Engineer: How does a binder grip a surface where greasy methionine, isoleucine and tyrosine side chains lie among charged ones? That is the problem at this site on a DUF600 family protein from Lachnospiraceae.

The target sequence is: MDEILFQSIFDELQEGLPEVWKKIVFYASYTEDSYGMKYYVDLGDGEYRDCYSIGNVTNIQLMRLFMNIDKCIAHVRVNLEKEIRWNVMTMIVDSSGSFRTEFDYSDKNEDFISYEKEWKCFYLK

The starting nanobody is: EVQLVESGGGLVQPGGSLRLSCAASGFTVIDALMSWVRQAPGKGLEWVSYITSYRGRKNYADSVKGRFTISRDNSKNTLYLQMNSLRAEDTASYYCARDVNDNLEGTVWGQGTLVTVSS

Predicted starting complex, target first:
């Protein structure tokens, strides 16, 4: 994955962050014709708050933020060979700007609720 | 003149389904970012779903994911929202919108269609 892409995603995420935060976990899920995005923020107390619960941005601003992130991802993802075309991306960023990205290539994302529940258990510790 | 006209709202029981339609005129729906946005009584605007121009990449609000499906029929210049497994919290006026943005300037809105989910 292109490090320029990850920096672009983080630049967009910063538009949705409160001024003080310790860690972000960003979730992007893609299918053939749809996607879903969400991020969770640890403000420093070890508890993750989903992006809709922080209160620093409006619902419409979150919609626009996700659309802008998709514009960054779509060009890169559509050009990937099938074998390396991921279906879920998890990006973890700390307040120093260090980030780590992990991918899930499984094509069994149609049960979004179960997948996201297990994802939360794994990533939001 | 650009116009969006919604239809398909009504009263439905929890667990039921409705299909909303949005007939567009004055532009071609494939050329634009098309969205469904709702407003529950006494609440602010909540985006529900959108479909991007051309390739048609769809996104859904977490609250409706897995229950609602956005689609368009380019031959009829119409946007749709299929709503399944409806819940009381889905009660709202549903608006079709073109080019939703942060400040809503330049956004084209329909008149809205009311969906009431009540037993």
């Amino acid at each position: 994955m292109d490090e320029i892409l990850f920096q672009s995603i983080f630049d967009e995420l910063q538009e949705g962050l409160p001024e003080v935060w310790k860690k972000i976990v960003f979730y992007a899920s893609y299918t053939e014709d749809s996607y879903g995005m969400k991020y969770y923020v640890d403000l420093g107390d070890g508890e993750y708050r989903d992006c809709y619960s922080i209160g620093n941005v409006t619902n419409i601003q979150l919609m626009r933020l996700f659309m802008n992130i998709d514009k960054c991802i779509a060009h890169v993802r559509v050009n990937l060979e099938k074998e390396i075309r991921w279906n879920v991306m998890t990006m973890i960023v700390d307040s120093s700007g260090s980030f780590r990205t992990e991918f899930d290539y499984s094509d069994k994302n149609e049960d979004f609720i179960s997948y996201e529940k297990e994802w939360k258990c794994f990533y939001l510790k | 003149e650009v116009q969006l006209v919604e239809s398909g709202g009504g009263l439905v029981q929890p667990g039921g389904s409705l299909r909303l339609s949005c007939a567009a005129s004055g532009f071609t729906v494939i050329d634009a970012l098309m969205s469904w946005v709702r407003q529950a009584p006494g609440k602010g605007l909540e985006w529900v779903s959108y479909i991007t121009s051309y390739r048609g990449r769809k996104n859904y609000a977490d609250s409706v994911k897995g229950r609602f499906t956005i689609s368009r029929d380019n031959s009829k210049n119409t946007l749709y929202l299929q709503m399944n497994s409806l819940r009381a919290e889905d009660t709202a006026s549903y608006y079709c919108a073109r080019d939703v943005n942060d400040n809503l300037e330049g956004t084209v809105w329909g008149q809205g269609t009311l969906v009431t989910v009540s037993s």

Analyst: It has to cover nonpolar surface while leaving charges paired or in water. All structures and changes in binding here come from computation, not measurement. Numbering runs sequentially along each chain and follows no antibody scheme.

Engineer: The starting design is the running best for round one. What does Arg57Tyr in CDR2 do?

Analyst: Predicted affinity is about level, so arginine stays. It forms a salt bridge with target Asp70 and lies against Tyr35 and Ala74. Tyrosine keeps target Tyr35 but trades the others for Tyr30, Asp33 and Ser34, while binder Asp102 gains a salt bridge to target Lys71. The gains may offset the losses.

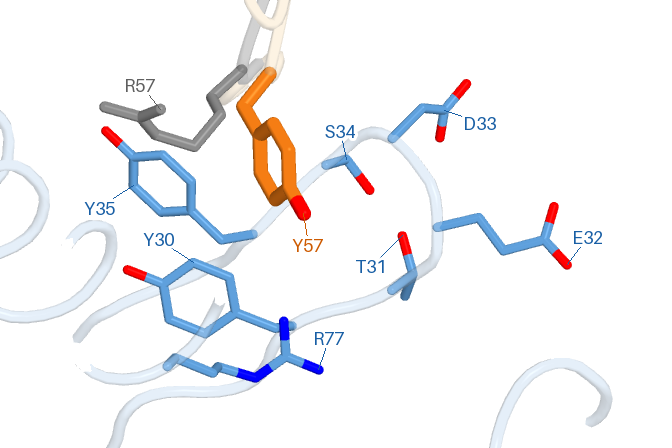
Arg57Tyr near target Tyr30, Asp33 and Tyr35, with the old side chain gray, the new one orange and target residues blue. Throughout, dashed lines are the polar contacts of just the one model drawn; the discussion ignores those that don't recur across predictions.

Engineer: What about Tyr50Phe, also in CDR2?

Analyst: Predicted binding is much weaker. Binder Tyr50 rests against target Tyr35, Met63 and Met67, and hydrogen-bonds to Tyr35 and the backbone of Met67. Phenylalanine keeps the ring without the hydroxyl, and the variant cannot be placed reliably on the target. That suggests the polar tip anchors the ring.

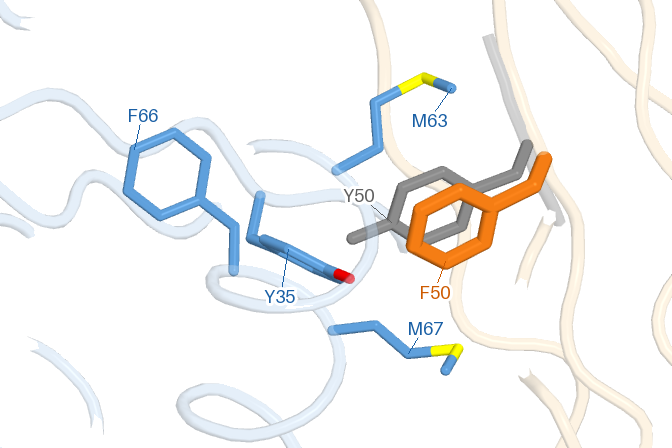
Tyr50Phe beside target Tyr35, Met63, Phe66 and Met67.

Engineer: And Leu33Ser+Gly56Ser+Leu104Met, one mutation in each CDR?

Analyst: Predicted affinity falls sharply. Binder Leu33 lies against target Met67, while Gly56 and Leu104 only graze target Asp33 and Ile60, respectively. Serine may leave the methionine uncovered, but with three mutations and no dependable model of the complex, none can be singled out.

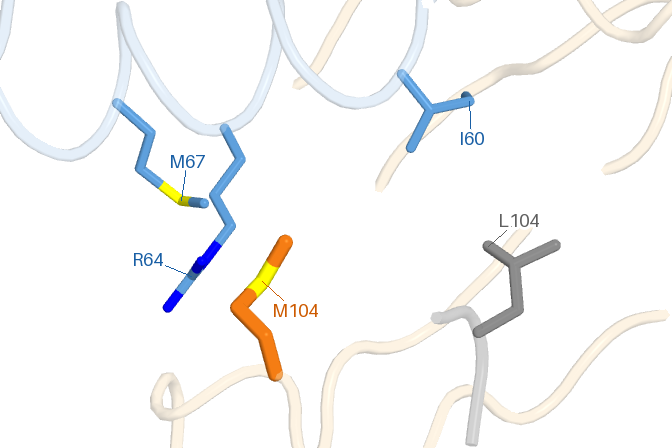
Leu104Met, overlaid on the earlier design's pose, near target Ile60, Arg64 and Met67.

Engineer: How does Tyr50Phe+Leu104Ala fare?

Analyst: It is predicted to bind far worse. The binder loses its hydrogen-bonding hydroxyl again, along with most of a CDR3 side chain near target Ile60, and no clear binding mode emerges. Tyr50Phe alone already does comparable damage, so this says little about the alanine.

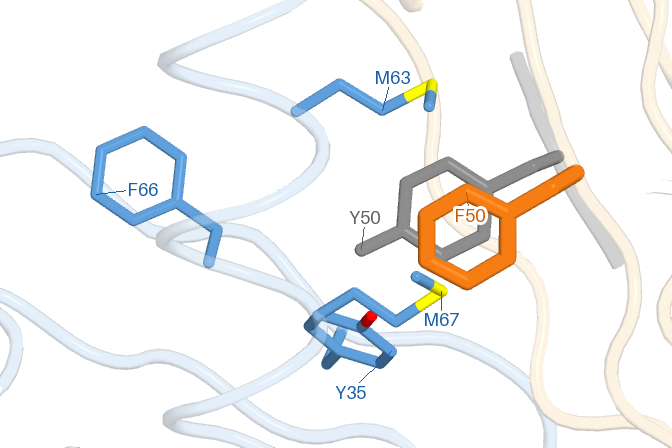
Tyr50Phe from the double mutant, with target Tyr35, Met63 and Met67.

Engineer: What happens with Val100Ala+Asp102Gly in CDR3?

Analyst: The pair is expected to reduce affinity. Binder Val100 covers target Ile60 and Met63, and binder Asp102 leans on target Arg64. The variant's placement is uncertain. Smaller side chains offer less surface and glycine may loosen the loop, though these effects cannot be separated here.

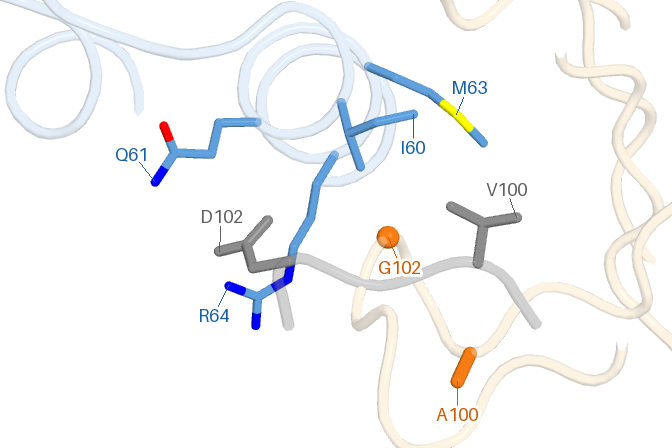
Val100Ala+Asp102Gly, overlaid on the earlier design's pose, near target Ile60, Met63 and Arg64.

Engineer: What does Thr52Asn in CDR2 do?

Analyst: Predicted affinity falls steeply. Binder Thr52 has no consistent contact with the target, and the variant has no trustworthy bound position, so contacts do not explain this. The branched threonine might support the shape of the loop.

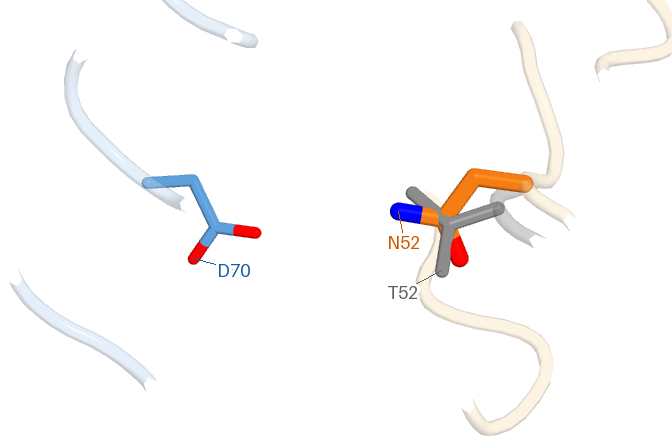
Thr52Asn with target Asp70.

Engineer: And Leu33Phe+Tyr50His, across CDR1 and CDR2?

Analyst: Predicted binding is essentially unchanged, and the starting design remains the running best. Binder His50 keeps the hydrogen bond to target Tyr35 and contact with Met63 but lets go of Met67. The larger Phe33 reaches both target methionines, while framework Glu46 and Trp47 lose packing against target Asn59. Compared with phenylalanine, histidine suggests that position 50 needs a ring able to hydrogen-bond, although Phe33 may be compensating.

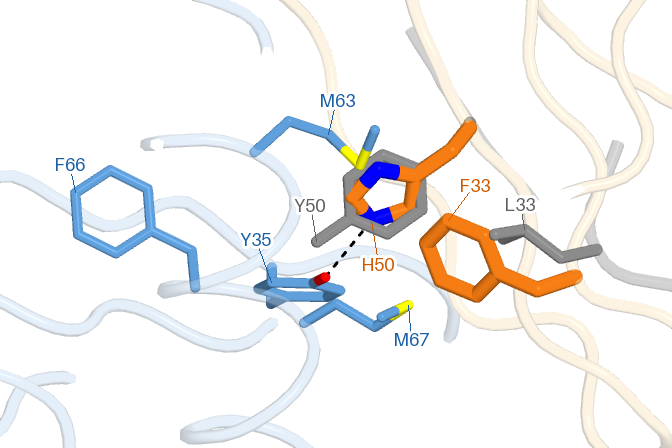
Leu33Phe+Tyr50His beside target Tyr35, Met63 and Met67.

Engineer: Round eight is Ser35Ile, in CDR1. How does it come out?

Analyst: Predicted affinity rises greatly, making this the running best. Serine hardly reaches target Met63, whereas isoleucine settles against both Met63 and Met67. Flexible, nonpolar methionines mold well around a branched hydrocarbon, so it probably fills an underused space. Salt bridges also appear from binder Asp99 to target Arg64 and from binder Asp102 to target Lys71, hinting that CDR3 seats better too.

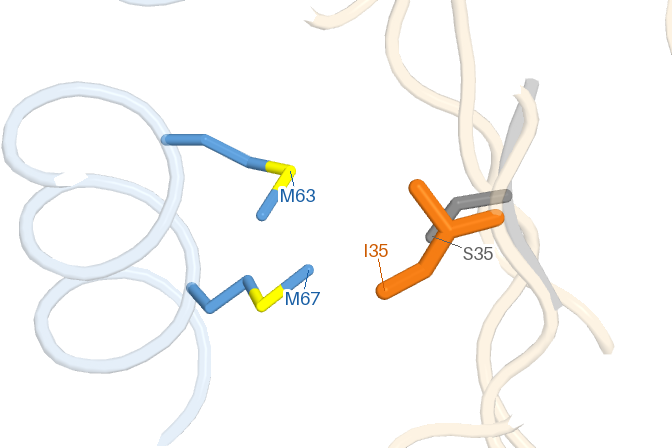
Ser35Ile with target Met63 and Met67.

Engineer: With Ile35 carried forward, what does Asn103Tyr in CDR3 do?

Analyst: Predicted affinity holds about steady, and the mutation is not kept. Both side chains merely brush target Arg64, so the added ring seems to find nothing to cover.

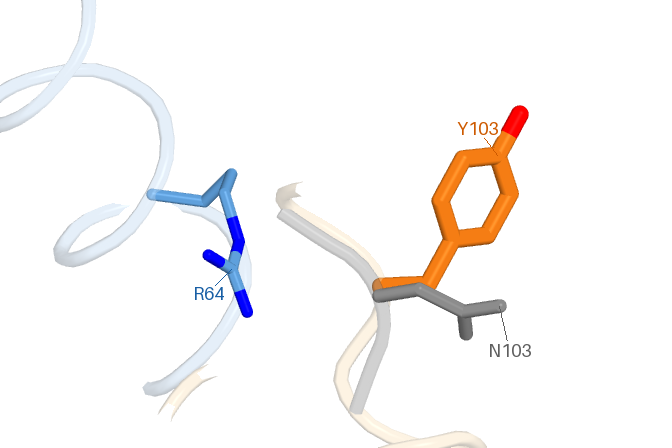
Asn103Tyr near target Arg64.

Engineer: What about Ile35Phe+Arg57Lys+Asp99Glu, spanning the three CDRs?

Analyst: That set is expected to reduce affinity severely. It alters the binder's contact with both target methionines and its salt bridges to target Asp70 and Arg64, and no reliable complex results. Charges and nonpolar character are preserved, so shape or reach is the likely trouble, though the responsible position is unclear.

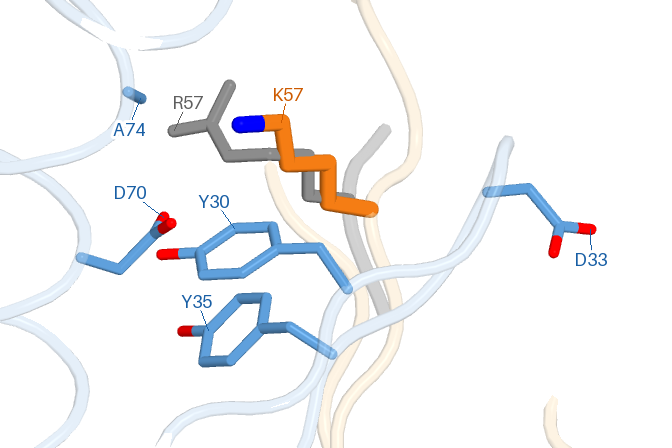
Arg57Lys among target Tyr30, Tyr35, Asp70 and Ala74.

Engineer: How does Arg57Tyr behave now that the binder has Ile35?

Analyst: This time predicted binding is far weaker. Tyrosine gives up the salt bridge to target Asp70 and the contact with Ala74, touching only Tyr30 and Tyr35. In round one it also reaches target Asp33 and Ser34 and comes with a new salt bridge elsewhere. That compensation is missing here, which may be why the same mutation fares differently.

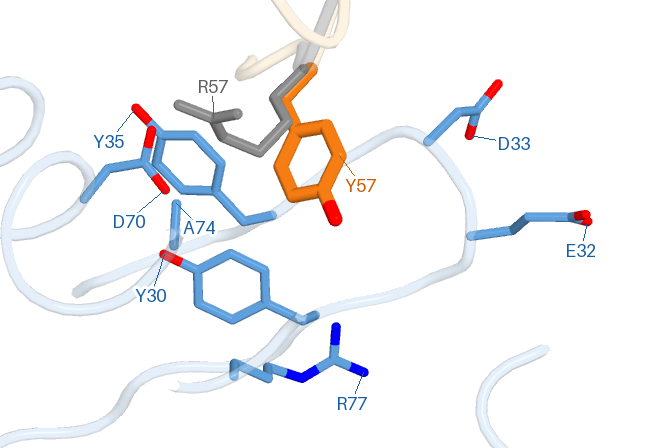
Arg57Tyr in the Ile35 design, near target Tyr30, Tyr35 and Asp70.

Engineer: And Leu33Ser+Asp99Tyr, in CDR1 and CDR3?

Analyst: The pair is predicted to bind better, and both mutations enter the running best. Binder Tyr99 replaces a salt bridge to target Arg64 with packing against Arg64 and Met67. An aromatic face suits both arginine's long, flat-ended side chain and methionine's sulfur. Binder Ser33 scarcely meets target Met67, binder Ile35 loses it, and binder Leu104 slips off target Ile60. Tyrosine plausibly takes over covering Met67, but neither mutation appears alone.

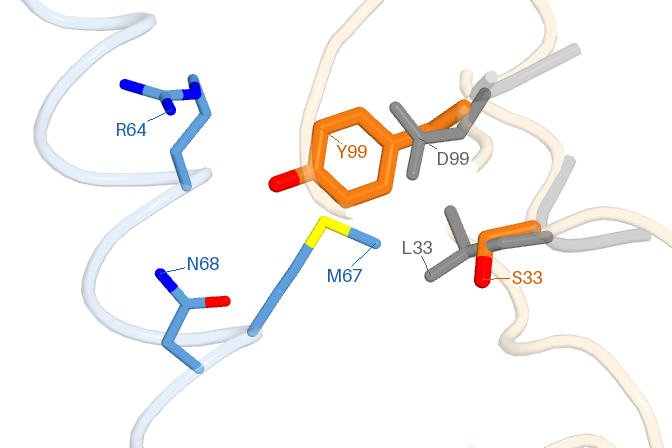
Leu33Ser+Asp99Tyr beside target Arg64, Met67 and Asn68.

Engineer: From there, what does Ile35Phe+Tyr99Ser do?

Analyst: It brings a large fall in predicted affinity. Binder Phe35 still meets target Met63, but Ser99 only skims target Arg64 and loses Met67. Binder Val37 and Leu104 gain contact with target Ile60, and Leu104 with target Arg64, without making up the difference. Losing the ring at 99 may be costly, and so may the extra bulk at 35.

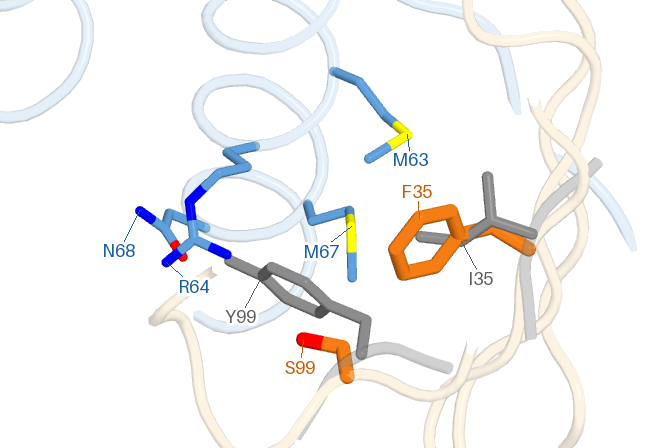
Ile35Phe+Tyr99Ser with target Met63, Arg64 and Met67.

Engineer: What about Asn103Tyr on this running best?

Analyst: Here it is predicted to bind worse. Neither residue holds a lasting contact with the target, so the contacts leave this unexplained. Since it is neutral in round nine, an indirect effect on the altered CDR3 is possible.

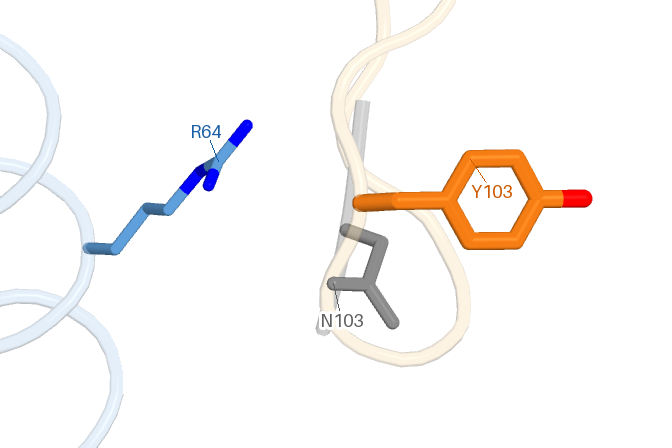
Asn103Tyr in the Tyr99 design, with target Arg64.

Engineer: And Ile30Ser+Ser33Phe+Asn103Tyr, which adds two CDR1 mutations to that one?

Analyst: Predicted binding is much weaker. Binder Ile30 and Asn103 make no regular target contact, and Ser33 only grazes target Met67. The variant has no convincing bound arrangement. Phe33 is tolerated in round seven and might now compete with Tyr99 for space, but that is speculative, and Asn103Tyr already carries a penalty.

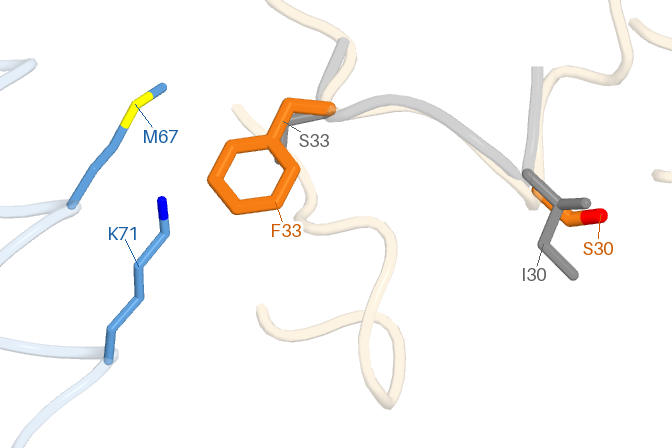
Ile30Ser+Ser33Phe near target Met67 and Lys71.

Engineer: How does Ile35Phe+Tyr99Leu+Asp102Pro turn out?

Analyst: Predicted affinity falls a long way. Binder Phe35 keeps target Met63, while Leu99 keeps target Met67 but loses Arg64. Binder Asp102 has a backbone hydrogen bond to that arginine, which disappears with the conformationally restricted proline. Added contacts from binder Val37 and Leu104 to target Ile60 again bring no rescue. Releasing Arg64 is a plausible cause, though Phe35 may contribute.

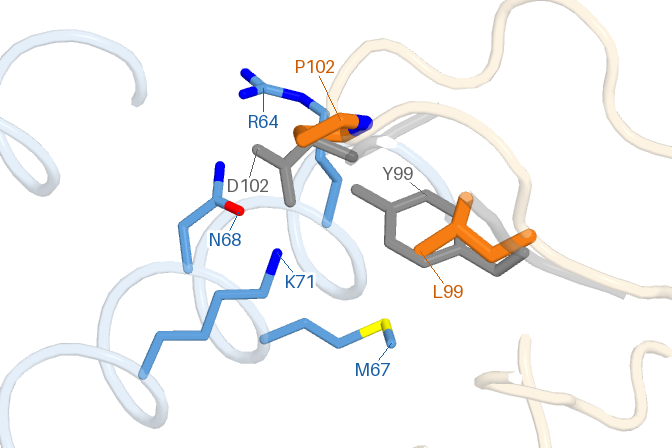
Tyr99Leu+Asp102Pro beside target Arg64, Met67, Asn68 and Lys71.

Engineer: What about Tyr54Phe+Gly56Glu+Arg57Leu, all in CDR2?

Analyst: Together they are expected to enhance affinity, and all three join the running best. Binder Tyr54 has no stable contact, but Phe54 lies against target Ala74 and His75. Leu57 leaves target Asp70 and Ala74 to rest on Tyr30, Asp33 and Tyr35, so that salt bridge is dispensable in this setting. Glu56, like glycine, hardly touches target Asp33. Binder Arg55 also reaches target Val78, and Leu104 regains target Ile60. Broader nonpolar coverage may explain the gain, but the credit belongs to the set.

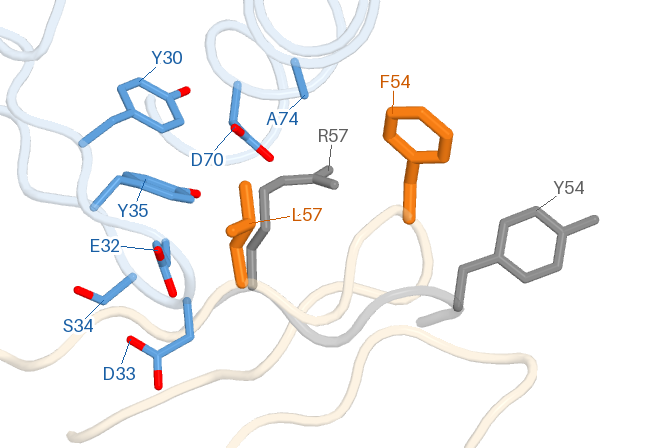
Tyr54Phe+Arg57Leu among target Tyr30, Asp33, Tyr35, Asp70 and Ala74.

Engineer: And Ile35Val+Leu57Asn, in CDR1 and CDR2?

Analyst: That variant is predicted to bind far worse. Valine shortens the side chain facing target Met63, and asparagine puts a polar amide where leucine meets target Tyr30 and Tyr35. Either could weaken the packing, but the modelled complex is too uncertain to tell.

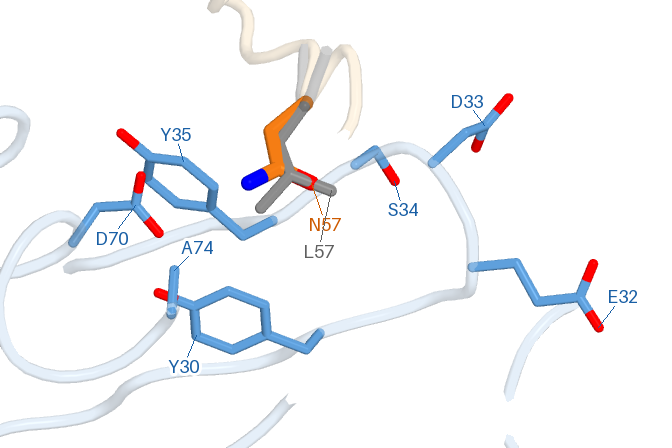
Leu57Asn, overlaid on the earlier design's pose, near target Tyr30, Asp33 and Tyr35.

Engineer: Which design is best overall?

Analyst: The one carrying Leu33Ser+Ser35Ile+Tyr54Phe+Gly56Glu+Arg57Leu+Asp99Tyr. Its predicted binding is far stronger than the starting design's, and its interface is modelled with confidence.

Its sequence is: EVQLVESGGGLVQPGGSLRLSCAASGFTVIDASMIWVRQAPGKGLEWVSYITSFRELKNYADSVKGRFTISRDNSKNTLYLQMNSLRAEDTASYYCARYVNDNLEGTVWGQGTLVTVSS

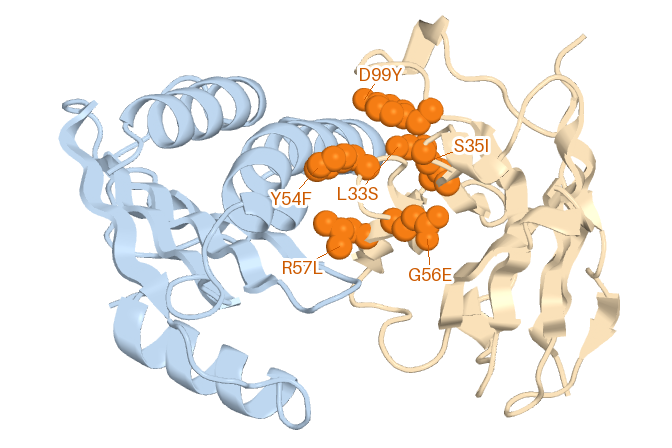
The whole final complex, with the target pale blue, the binder pale orange and side chains that differ from the start as orange spheres.

Engineer: So what does this target want from a binder?

Analyst: The predictions favor well-fitted nonpolar cover for target Met63 and Met67. Isoleucine at binder position 35 has the clearest support, since it helps on its own. Position 50 calls for a ring that can hydrogen-bond to target Tyr35, and tyrosine at 99, introduced together with Ser33, spans target Arg64 and Met67. In CDR2, Phe54 and Leu57, accompanied by Glu56, extend the cover to target His75 and Tyr30.

Unchanged residues surround this core in the model. Binder Lys58 pairs its backbone with target Asp33 and Tyr35 and forms a salt bridge with Asp33. In the framework, Asp62 pairs with target Lys38, Trp47 hydrogen-bonds to target Tyr52 and Asn59, and Leu45 covers target Ile60.

The predictions argue against phenylalanine at binder position 50 and asparagine at 52, and tyrosine at 57 or 103 is neutral at best. They also disfavor phenylalanine or valine at 35, smaller replacements for Tyr99, and trimming Val100 and Asp102, though that evidence comes only from combined mutations. A mutation that looks harmless in one design needs checking again whenever the rest of the interface changes.